The target is 7,8-dihydroneopterin aldolase from an Acidobacteriota bacterium.

Target sequence: MTGEISVRGIRFHAFHGLTKLERKIGVRHRVDVDLVAPIGRAAESDRVEDTIDYRQVHDLVVKIGRENSFHLIETLAVRIARELLSTFSCERVRVAVQKETPVVDGIVDSVGVSVTLDRETT

Starting minibinder sequence: MTKEEIKEVQQKDYDELEELIENGEYGKKAKRIAKRMFKRLKKYIEKIDPFDALMIKNVLKVLKEDDDDDMVQIFWLLENLMHRYLR

A model of the two together, with the target as the first chain:
Amino acid sequence: MTGEISVRGIRFHAFHGLTKLERKIGVRHRVDVDLVAPIGRAAESDRVEDTIDYRQVHDLVVKIGRENSFHLIETLAVRIARELLSTFSCERVRVAVQKETPVVDGIVDSVGVSVTLDRETT
Amino acid sequence: MTKEEIKEVQQKDYDELEELIENGEYGKKAKRIAKRMFKRLKKYIEKIDPFDALMIKNVLKVLKEDDDDDMVQIFWLLENLMHRYLR
């Protein structure tokens, strides 16, 4: 039995951006994660060891976001997605990254990217 | 200060700063106006969102040390923050 585990609204301050100003001052980021994984065993056992612990997902995302300073949020999103696939037993991950205080000429609530990666089966 | 009082004072400073930015005047006067606008915002925002307050702390550092290269982008950021928190 396959299910989707969601960790949404992960927030942190980080130094991603094309401009030197963004990389000096940092901006607020939001990350949403959806993991497609087997959930049937955990549904029977009621044990956290048999599922993906969303607290560990949250902590890994925040770690990657705060420990790096990328030019592009695409780079951040792909890095998070790859690390999630590498760390957890999931078959698909969706990662959406938003900069919530973009440095642009205009009134914009956020700029964002979403990526979906599947585990290779070969 | 109430939100309405902050909006009024910010708008007066915004109008003055906008004119300086449009004229390419990024020096001491523009920085002084920007600095007081960001300080006022930080005091209001820090009880609402600590991440945006941290960003503003870093902007205030940039305003103290720098050449003028970032002033247009700092102005864009100021506009965005006023829209988010004072609308």

All structures and binding outcomes reported here were computed, and none was measured.

The first design carried D66E, and its predicted outcome was no real change in binding to the target. Neither aspartate nor the longer glutamate made a lasting contact from this binder loop position. The starting sequence remained the parent, the best design so far and the basis for the next change.

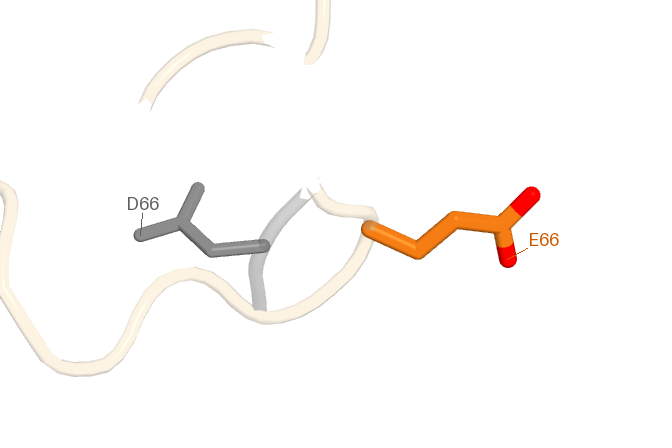
D66E is shown with the old side chain in gray and the new one in orange; target residues, blue in the close-ups, are too distant to appear here. Each close-up shows one of several predicted models, with close polar atoms joined by dashes; the text goes by what most predictions agree on, which may be fewer bonds.

With N80Q, the binder was predicted to bind the target about as tightly. In helix 4, the binder's N80 had hydrogen-bonded to the backbone of target V108, whereas glutamine reached the backbone of target P102. Exchanging one partner for another seemed roughly neutral, even with some contacts lost elsewhere, and the change was not kept.

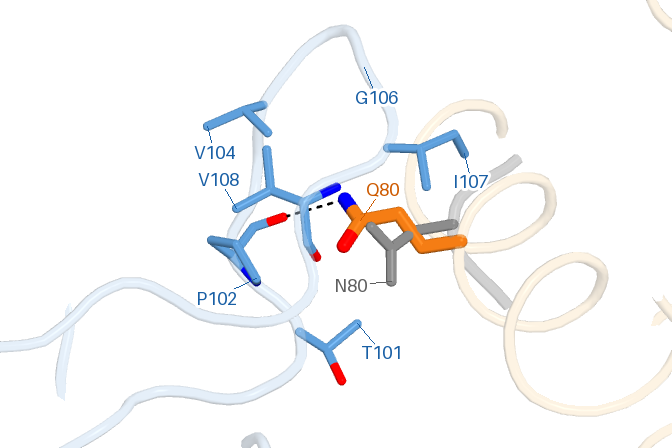
N80Q is shown beside target residues including P102 and V108.

Engineered into the parent, E79R tightened predicted binding. The glutamate, in binder helix 4, had placed a negative charge close to target D105. Arginine formed a salt bridge with that aspartate and also lay against target I107. The gain probably came from turning a repulsion into an attraction, perhaps helped by the added packing. This design became the parent.

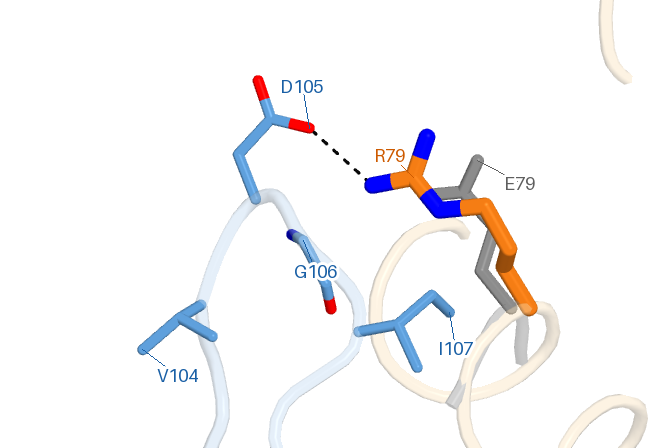
E79R is shown with target V104, D105, G106 and I107.

The computed outcome of V59I was essentially unchanged binding. Valine and isoleucine both rested against target I25 from binder helix 3, while small contacts were gained and lost elsewhere. The extra carbon apparently added little to an existing hydrophobic contact, and V59 was retained.

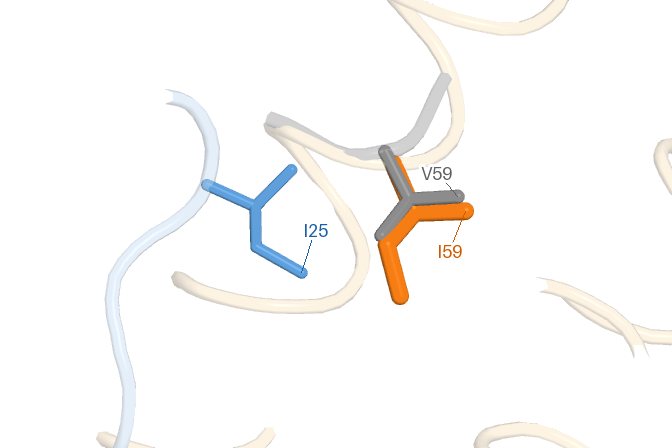
V59I is shown next to target I25.

With F51Y+W76R, the binder was predicted to bind far less tightly. Tyrosine at position 51, in helix 3, kept the phenylalanine's contacts with target R11, F12, H13 and R28. In helix 4, the binder's W76 had covered target V103, V104 and D105; arginine gained a salt bridge with D105 but lost V103. A flexible, charged side chain may be a poor substitute for an indole ring over these valines, although this design alone could not separate the two changes. Both were discarded.

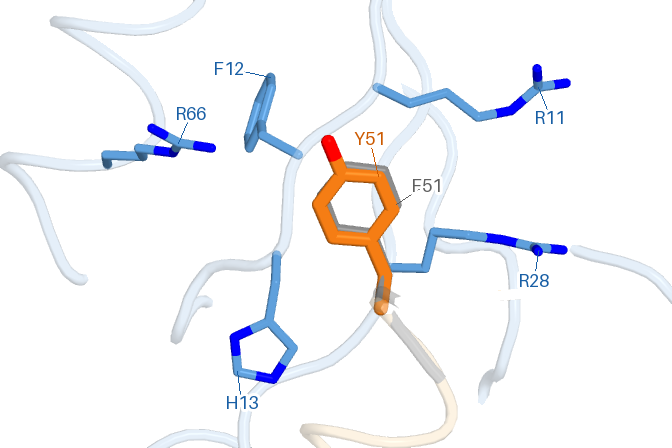
F51Y is shown among target R11, F12, H13, R28 and R66.

Introduced again, now into the parent carrying R79, N80Q preserved modelled binding. The hydrogen bond once more moved from the backbone of target V108 to that of P102, suggesting that an amide of either length could find a partner on this target loop. The parent kept N80.

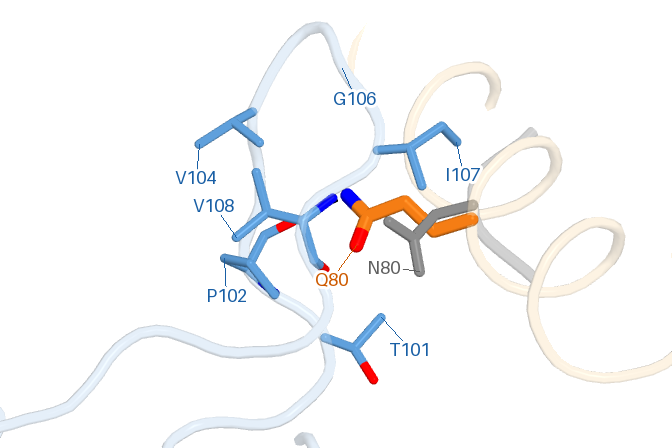
N80Q is shown with target T101, P102, V104, G106, I107 and V108.

The predicted outcome of F51Y alone was no real change in binding. The ring still met target R11, F12, H13 and R28, and its hydroxyl added no new interaction, so F51 stayed. This result pointed to W76R as the likely cause of the large loss in the earlier pair, despite the salt bridge that it had formed.

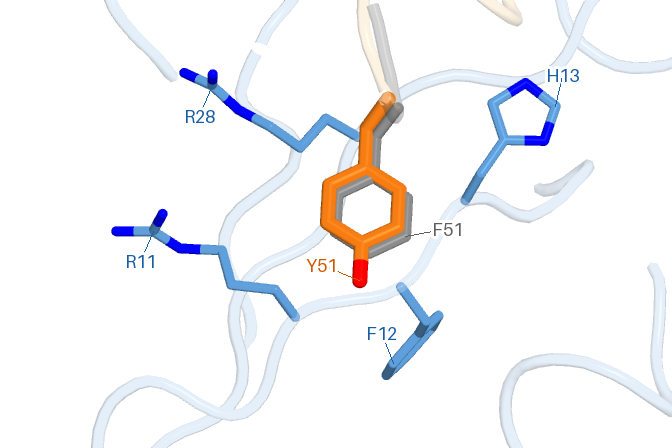
F51Y is shown against target R11, F12, H13 and R28.

With R84E, the binder appeared in the model to bind just as tightly. The arginine, in helix 4, had sat near the like charge of target R28 while hydrogen-bonding to target T101 and the backbones of E100 and D109. Glutamate gave up those bonds for a salt bridge with R28, which also gained a hydrogen bond from binder Y85. Better charge pairing plausibly offset the lost bonds and no more. The change was not carried forward.

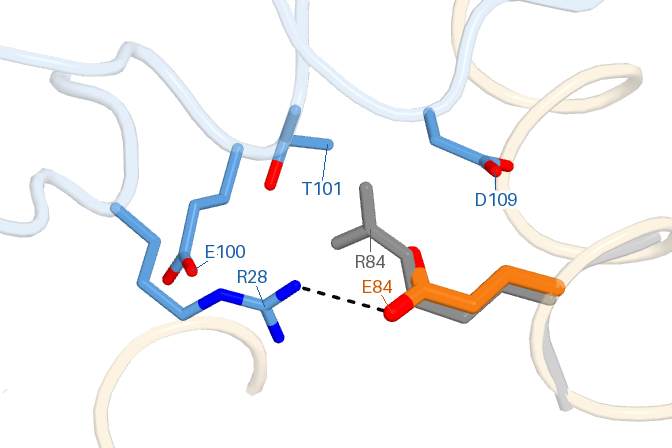
R84E is shown with target R28, E100, T101 and D109.

Placed in the parent, L77E greatly loosened predicted binding. The leucine, in binder helix 4, had only grazed target I25 and T101. Glutamate contacted target V103, but binder D52 lost its hydrogen bond to target T101, and binder M55 lost contact with target V27. Putting a carboxylate in largely nonpolar surroundings probably carried a desolvation cost, and it may also have disturbed the binder's own packing. L77 was retained.

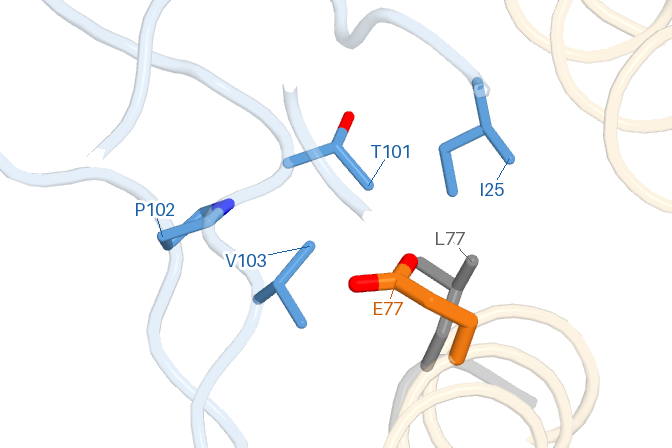
L77E is shown with target I25, T101, P102 and V103.

The computed outcome of L54I was binding much like the parent's. Both isomers leaned on target H13 from binder helix 3, so the position of the side-chain branch seemed unimportant. The parent was unchanged.

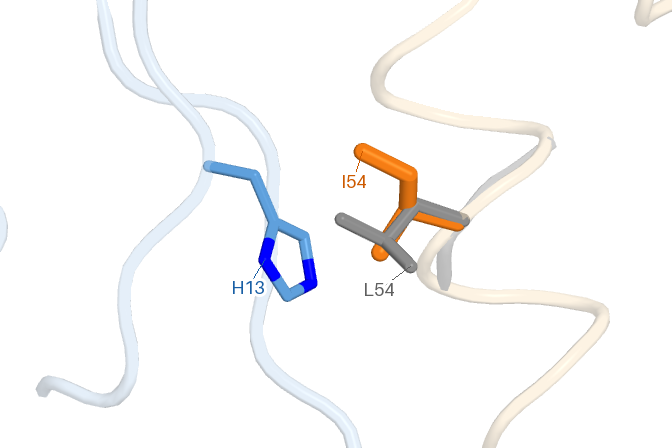
L54I is shown beside target H13.

With D49Q+Q73K, the binder was predicted to bind the target more tightly. At loop position 49, glutamine stayed against target R28 but gave up the aspartate's salt bridge. At position 73, in helix 4, lysine kept the contacts with target T19 and V103 and added L21, a partner suited to its long aliphatic stem. Elsewhere, binder E65 gained a salt bridge with target K24, while binder D52 and R84 lost their hydrogen bonds to target T101. The new contacts may have outweighed these losses, but neither change was tested alone, so neither could be credited individually. Both joined E79R in the new parent.

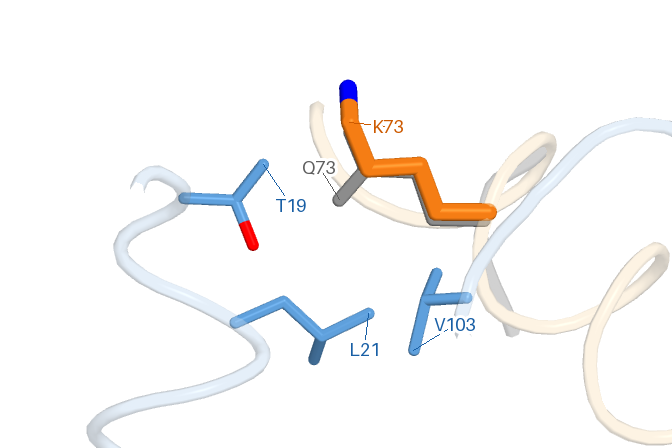
Q73K is shown with target T19, L21 and V103.

Engineered into this parent, W76V+R79Q loosened modelled binding. The binder's W76 had spanned target V103, V104 and D105 and hydrogen-bonded to D105, whereas the smaller valine touched only D105 and G106. Glutamine at position 79 lost both the salt bridge with target D105 and the contact with I107. Either change could have weakened the hold of helix 4 on this target loop, and both were dropped.

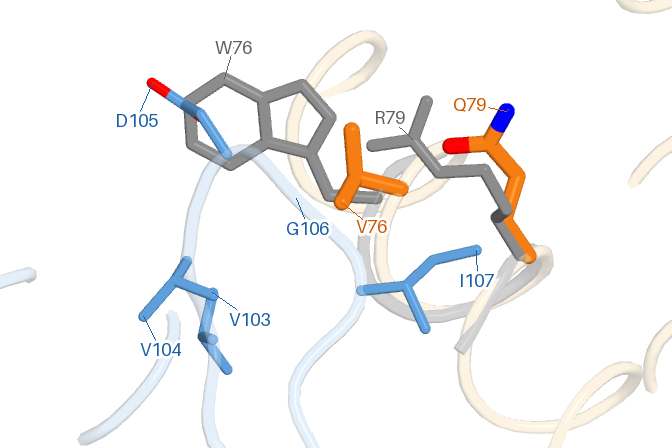
W76V+R79Q is shown along target residues V103 to I107.

The predicted outcome of F51Y in the updated parent was again no real change in binding. Tyrosine reproduced the contacts with target R11, F12, H13 and R28, consistent with a hydroxyl that was tolerated but unused. F51 remained.

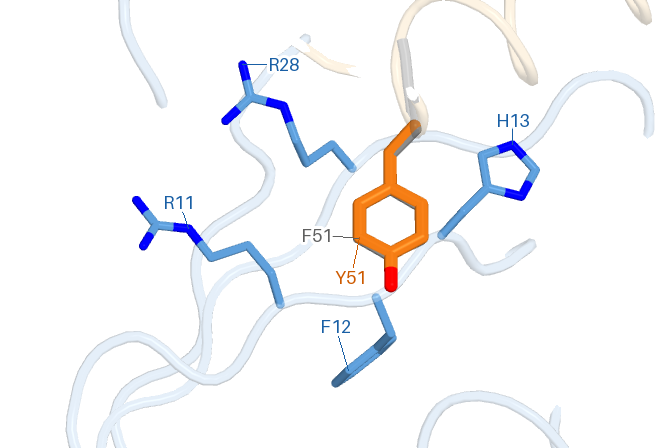
F51Y is shown with target R11, F12, H13 and R28.

With R79K, the binder was expected to bind about as tightly as the parent. Lysine lost the salt bridge with target D105 and only brushed I107. However, binder K73 now paired with D105, and binder W76 shifted from target V103 and V104 to G106 and I107. The replacement salt bridge may have compensated, which suggested that D105 could take its positive partner from either position. R79 was kept.

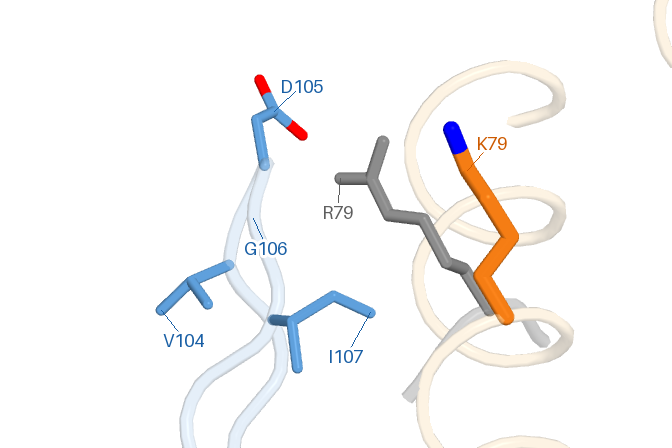
R79K is shown near target V104, D105, G106 and I107.

Built into the parent, L54M preserved predicted binding. Methionine contacted target H13 as leucine and isoleucine had, indicating that this site accepted nonpolar side chains of similar size but different shape. The change was not adopted.

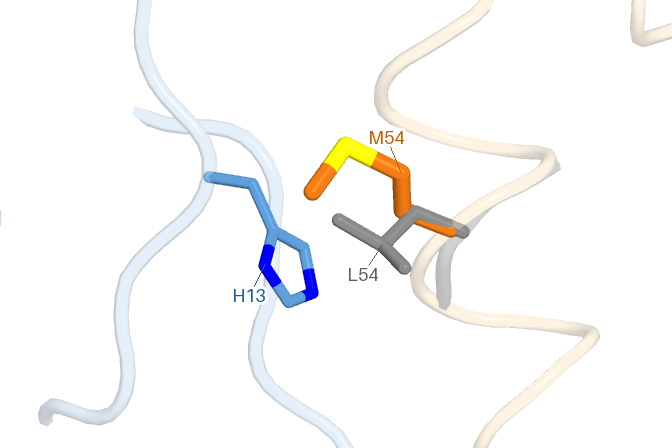
L54M is shown next to target H13.

The computed outcome of L81P was a loss of binding. The leucine had made only marginal contact with target T101, and proline made no persistent contact at all; binder M55 also lost touch with target V27, while binder L77 gained V103. These small shifts explained little. More probably, proline, which lacks a backbone amide hydrogen, distorted helix 4 near the binder's R79, N80 and R84. The parent kept L81.

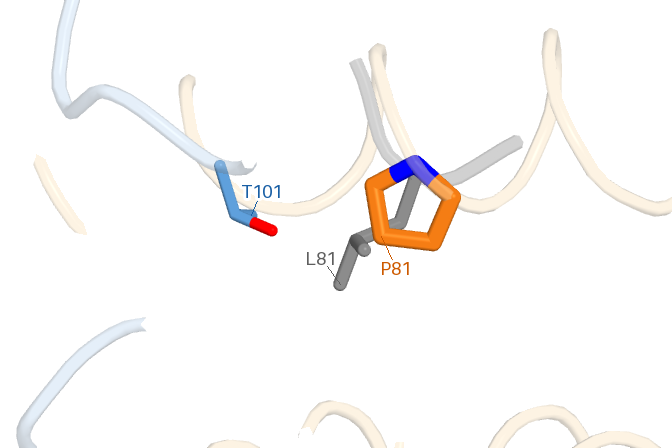
L81P is shown with target T101.

With Q49Y+N58I, the binder was predicted to bind much less tightly. Tyrosine at position 49 scarcely reached target R28, against which glutamine had rested. In helix 3, isoleucine at position 58 still touched target I25 but could not replace the asparagine's hydrogen bond to its backbone. Binder F51 also came away from target R11, F12 and H13, although binder M55 and L81 gained contacts with target H13 and T101, respectively. Helix 3 may have shifted through the missing hydrogen bond, the bulky tyrosine or both. Neither change was kept.

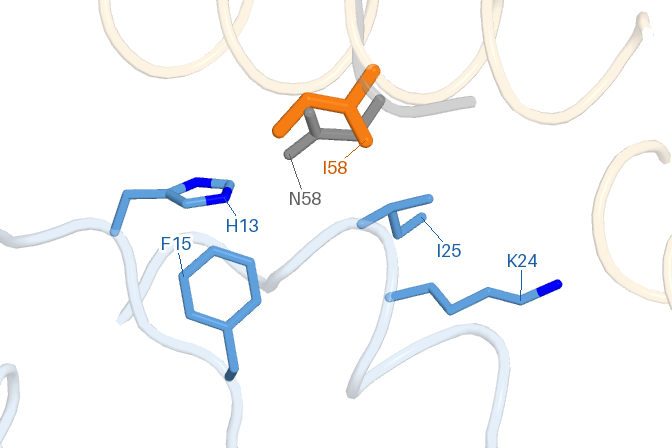
N58I is shown with target H13, F15, K24 and I25.

Introduced into the parent, D52T+V62I sharply loosened modelled binding. Both positions lay in binder helix 3. Threonine at position 52 offered target R28 only a hydrogen bond in place of the aspartate's salt bridge, and isoleucine at position 62 kept the valine's contact with target K24 but lost L21. With binder D49 already replaced, R28 was left without a salt bridge, a plausible cause of the loss, though a poor fit of the larger isoleucine could not be excluded. The pair was discarded.

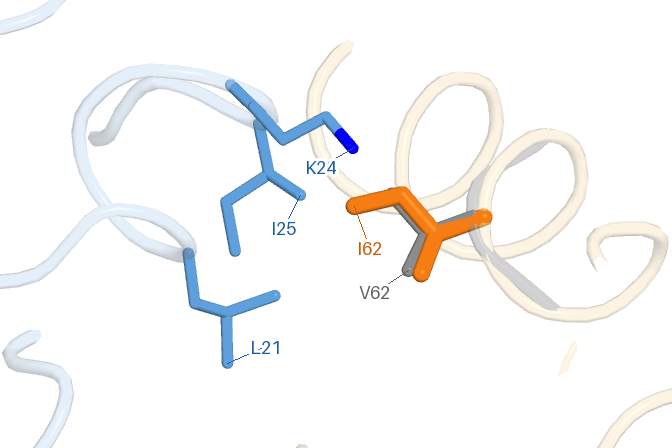
V62I is shown beside target L21, K24 and I25.

The predicted outcome of F51M+D70E was no real change in binding. Methionine covered target R11, F12, H13 and R28 as phenylalanine had, suggesting that binder position 51 did not strictly require a ring. At position 70, in helix 4, either acidic side chain lay against target L21. The parent was retained.

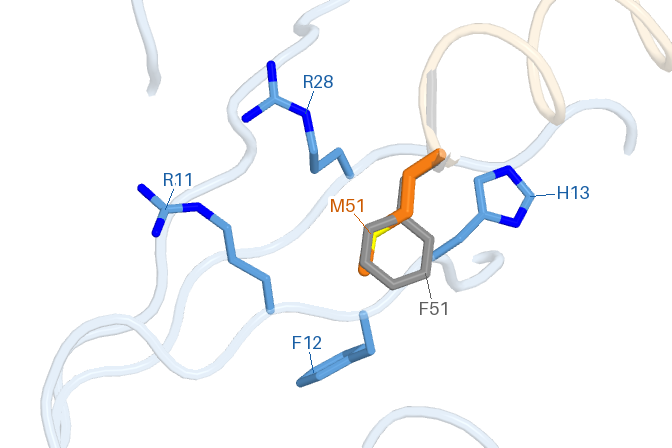
F51M is shown among target R11, F12, H13 and R28.

The best design overall was D49Q+Q73K+E79R, which was predicted to bind more tightly than the starting minibinder and had a confidently modelled interface.

Final sequence: MTKEEIKEVQQKDYDELEELIENGEYGKKAKRIAKRMFKRLKKYIEKIQPFDALMIKNVLKVLKEDDDDDMVKIFWLLRNLMHRYLR

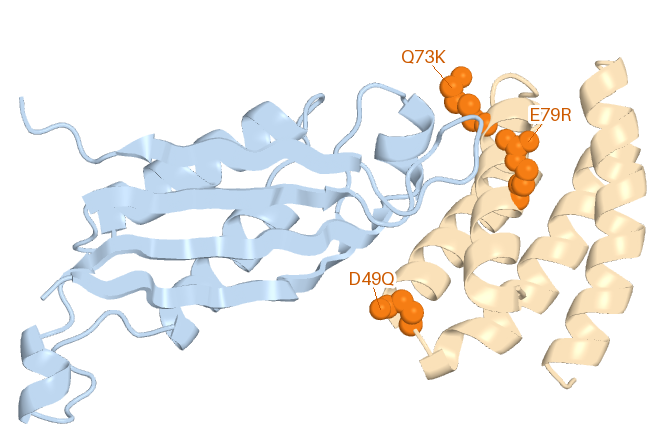
The final complex is shown with the target in pale blue, the binder in pale orange and the side chains changed by D49Q+Q73K+E79R as orange spheres.

Taken together, the predictions favored a binder whose helix 4 matched both the nonpolar surface and the charge of the target loop from V103 to V108. This meant tryptophan at binder position 76 over the target's valines, a positive residue at 79 near target D105, and an amide at 80 to hydrogen-bond to the loop's backbone. Lysine at 73, lying against target T19, L21 and V103, was favored in combination with glutamine at 49. Position 84 accepted either arginine or glutamate, each with different partners.

On helix 3, the predictions favored a large, mostly nonpolar side chain at 51 (phenylalanine, tyrosine or methionine), a medium hydrophobic one at 54 against target H13, and valine or isoleucine at 59 against target I25. They also supported keeping binder D52 paired with target R28, N58 bonded to the backbone of target I25, and V62 against target L21 and K24, although that evidence came only from paired changes. Binder M55, E65, I74 and H83 also contacted the target but were never varied. The features to avoid, by these predictions, were an acidic residue facing target D105, arginine and possibly a small side chain in place of binder W76, a carboxylate at 77, and proline within helix 4. The losses at binder L77 and L81 indicated that a residue with little target contact was not necessarily free to change.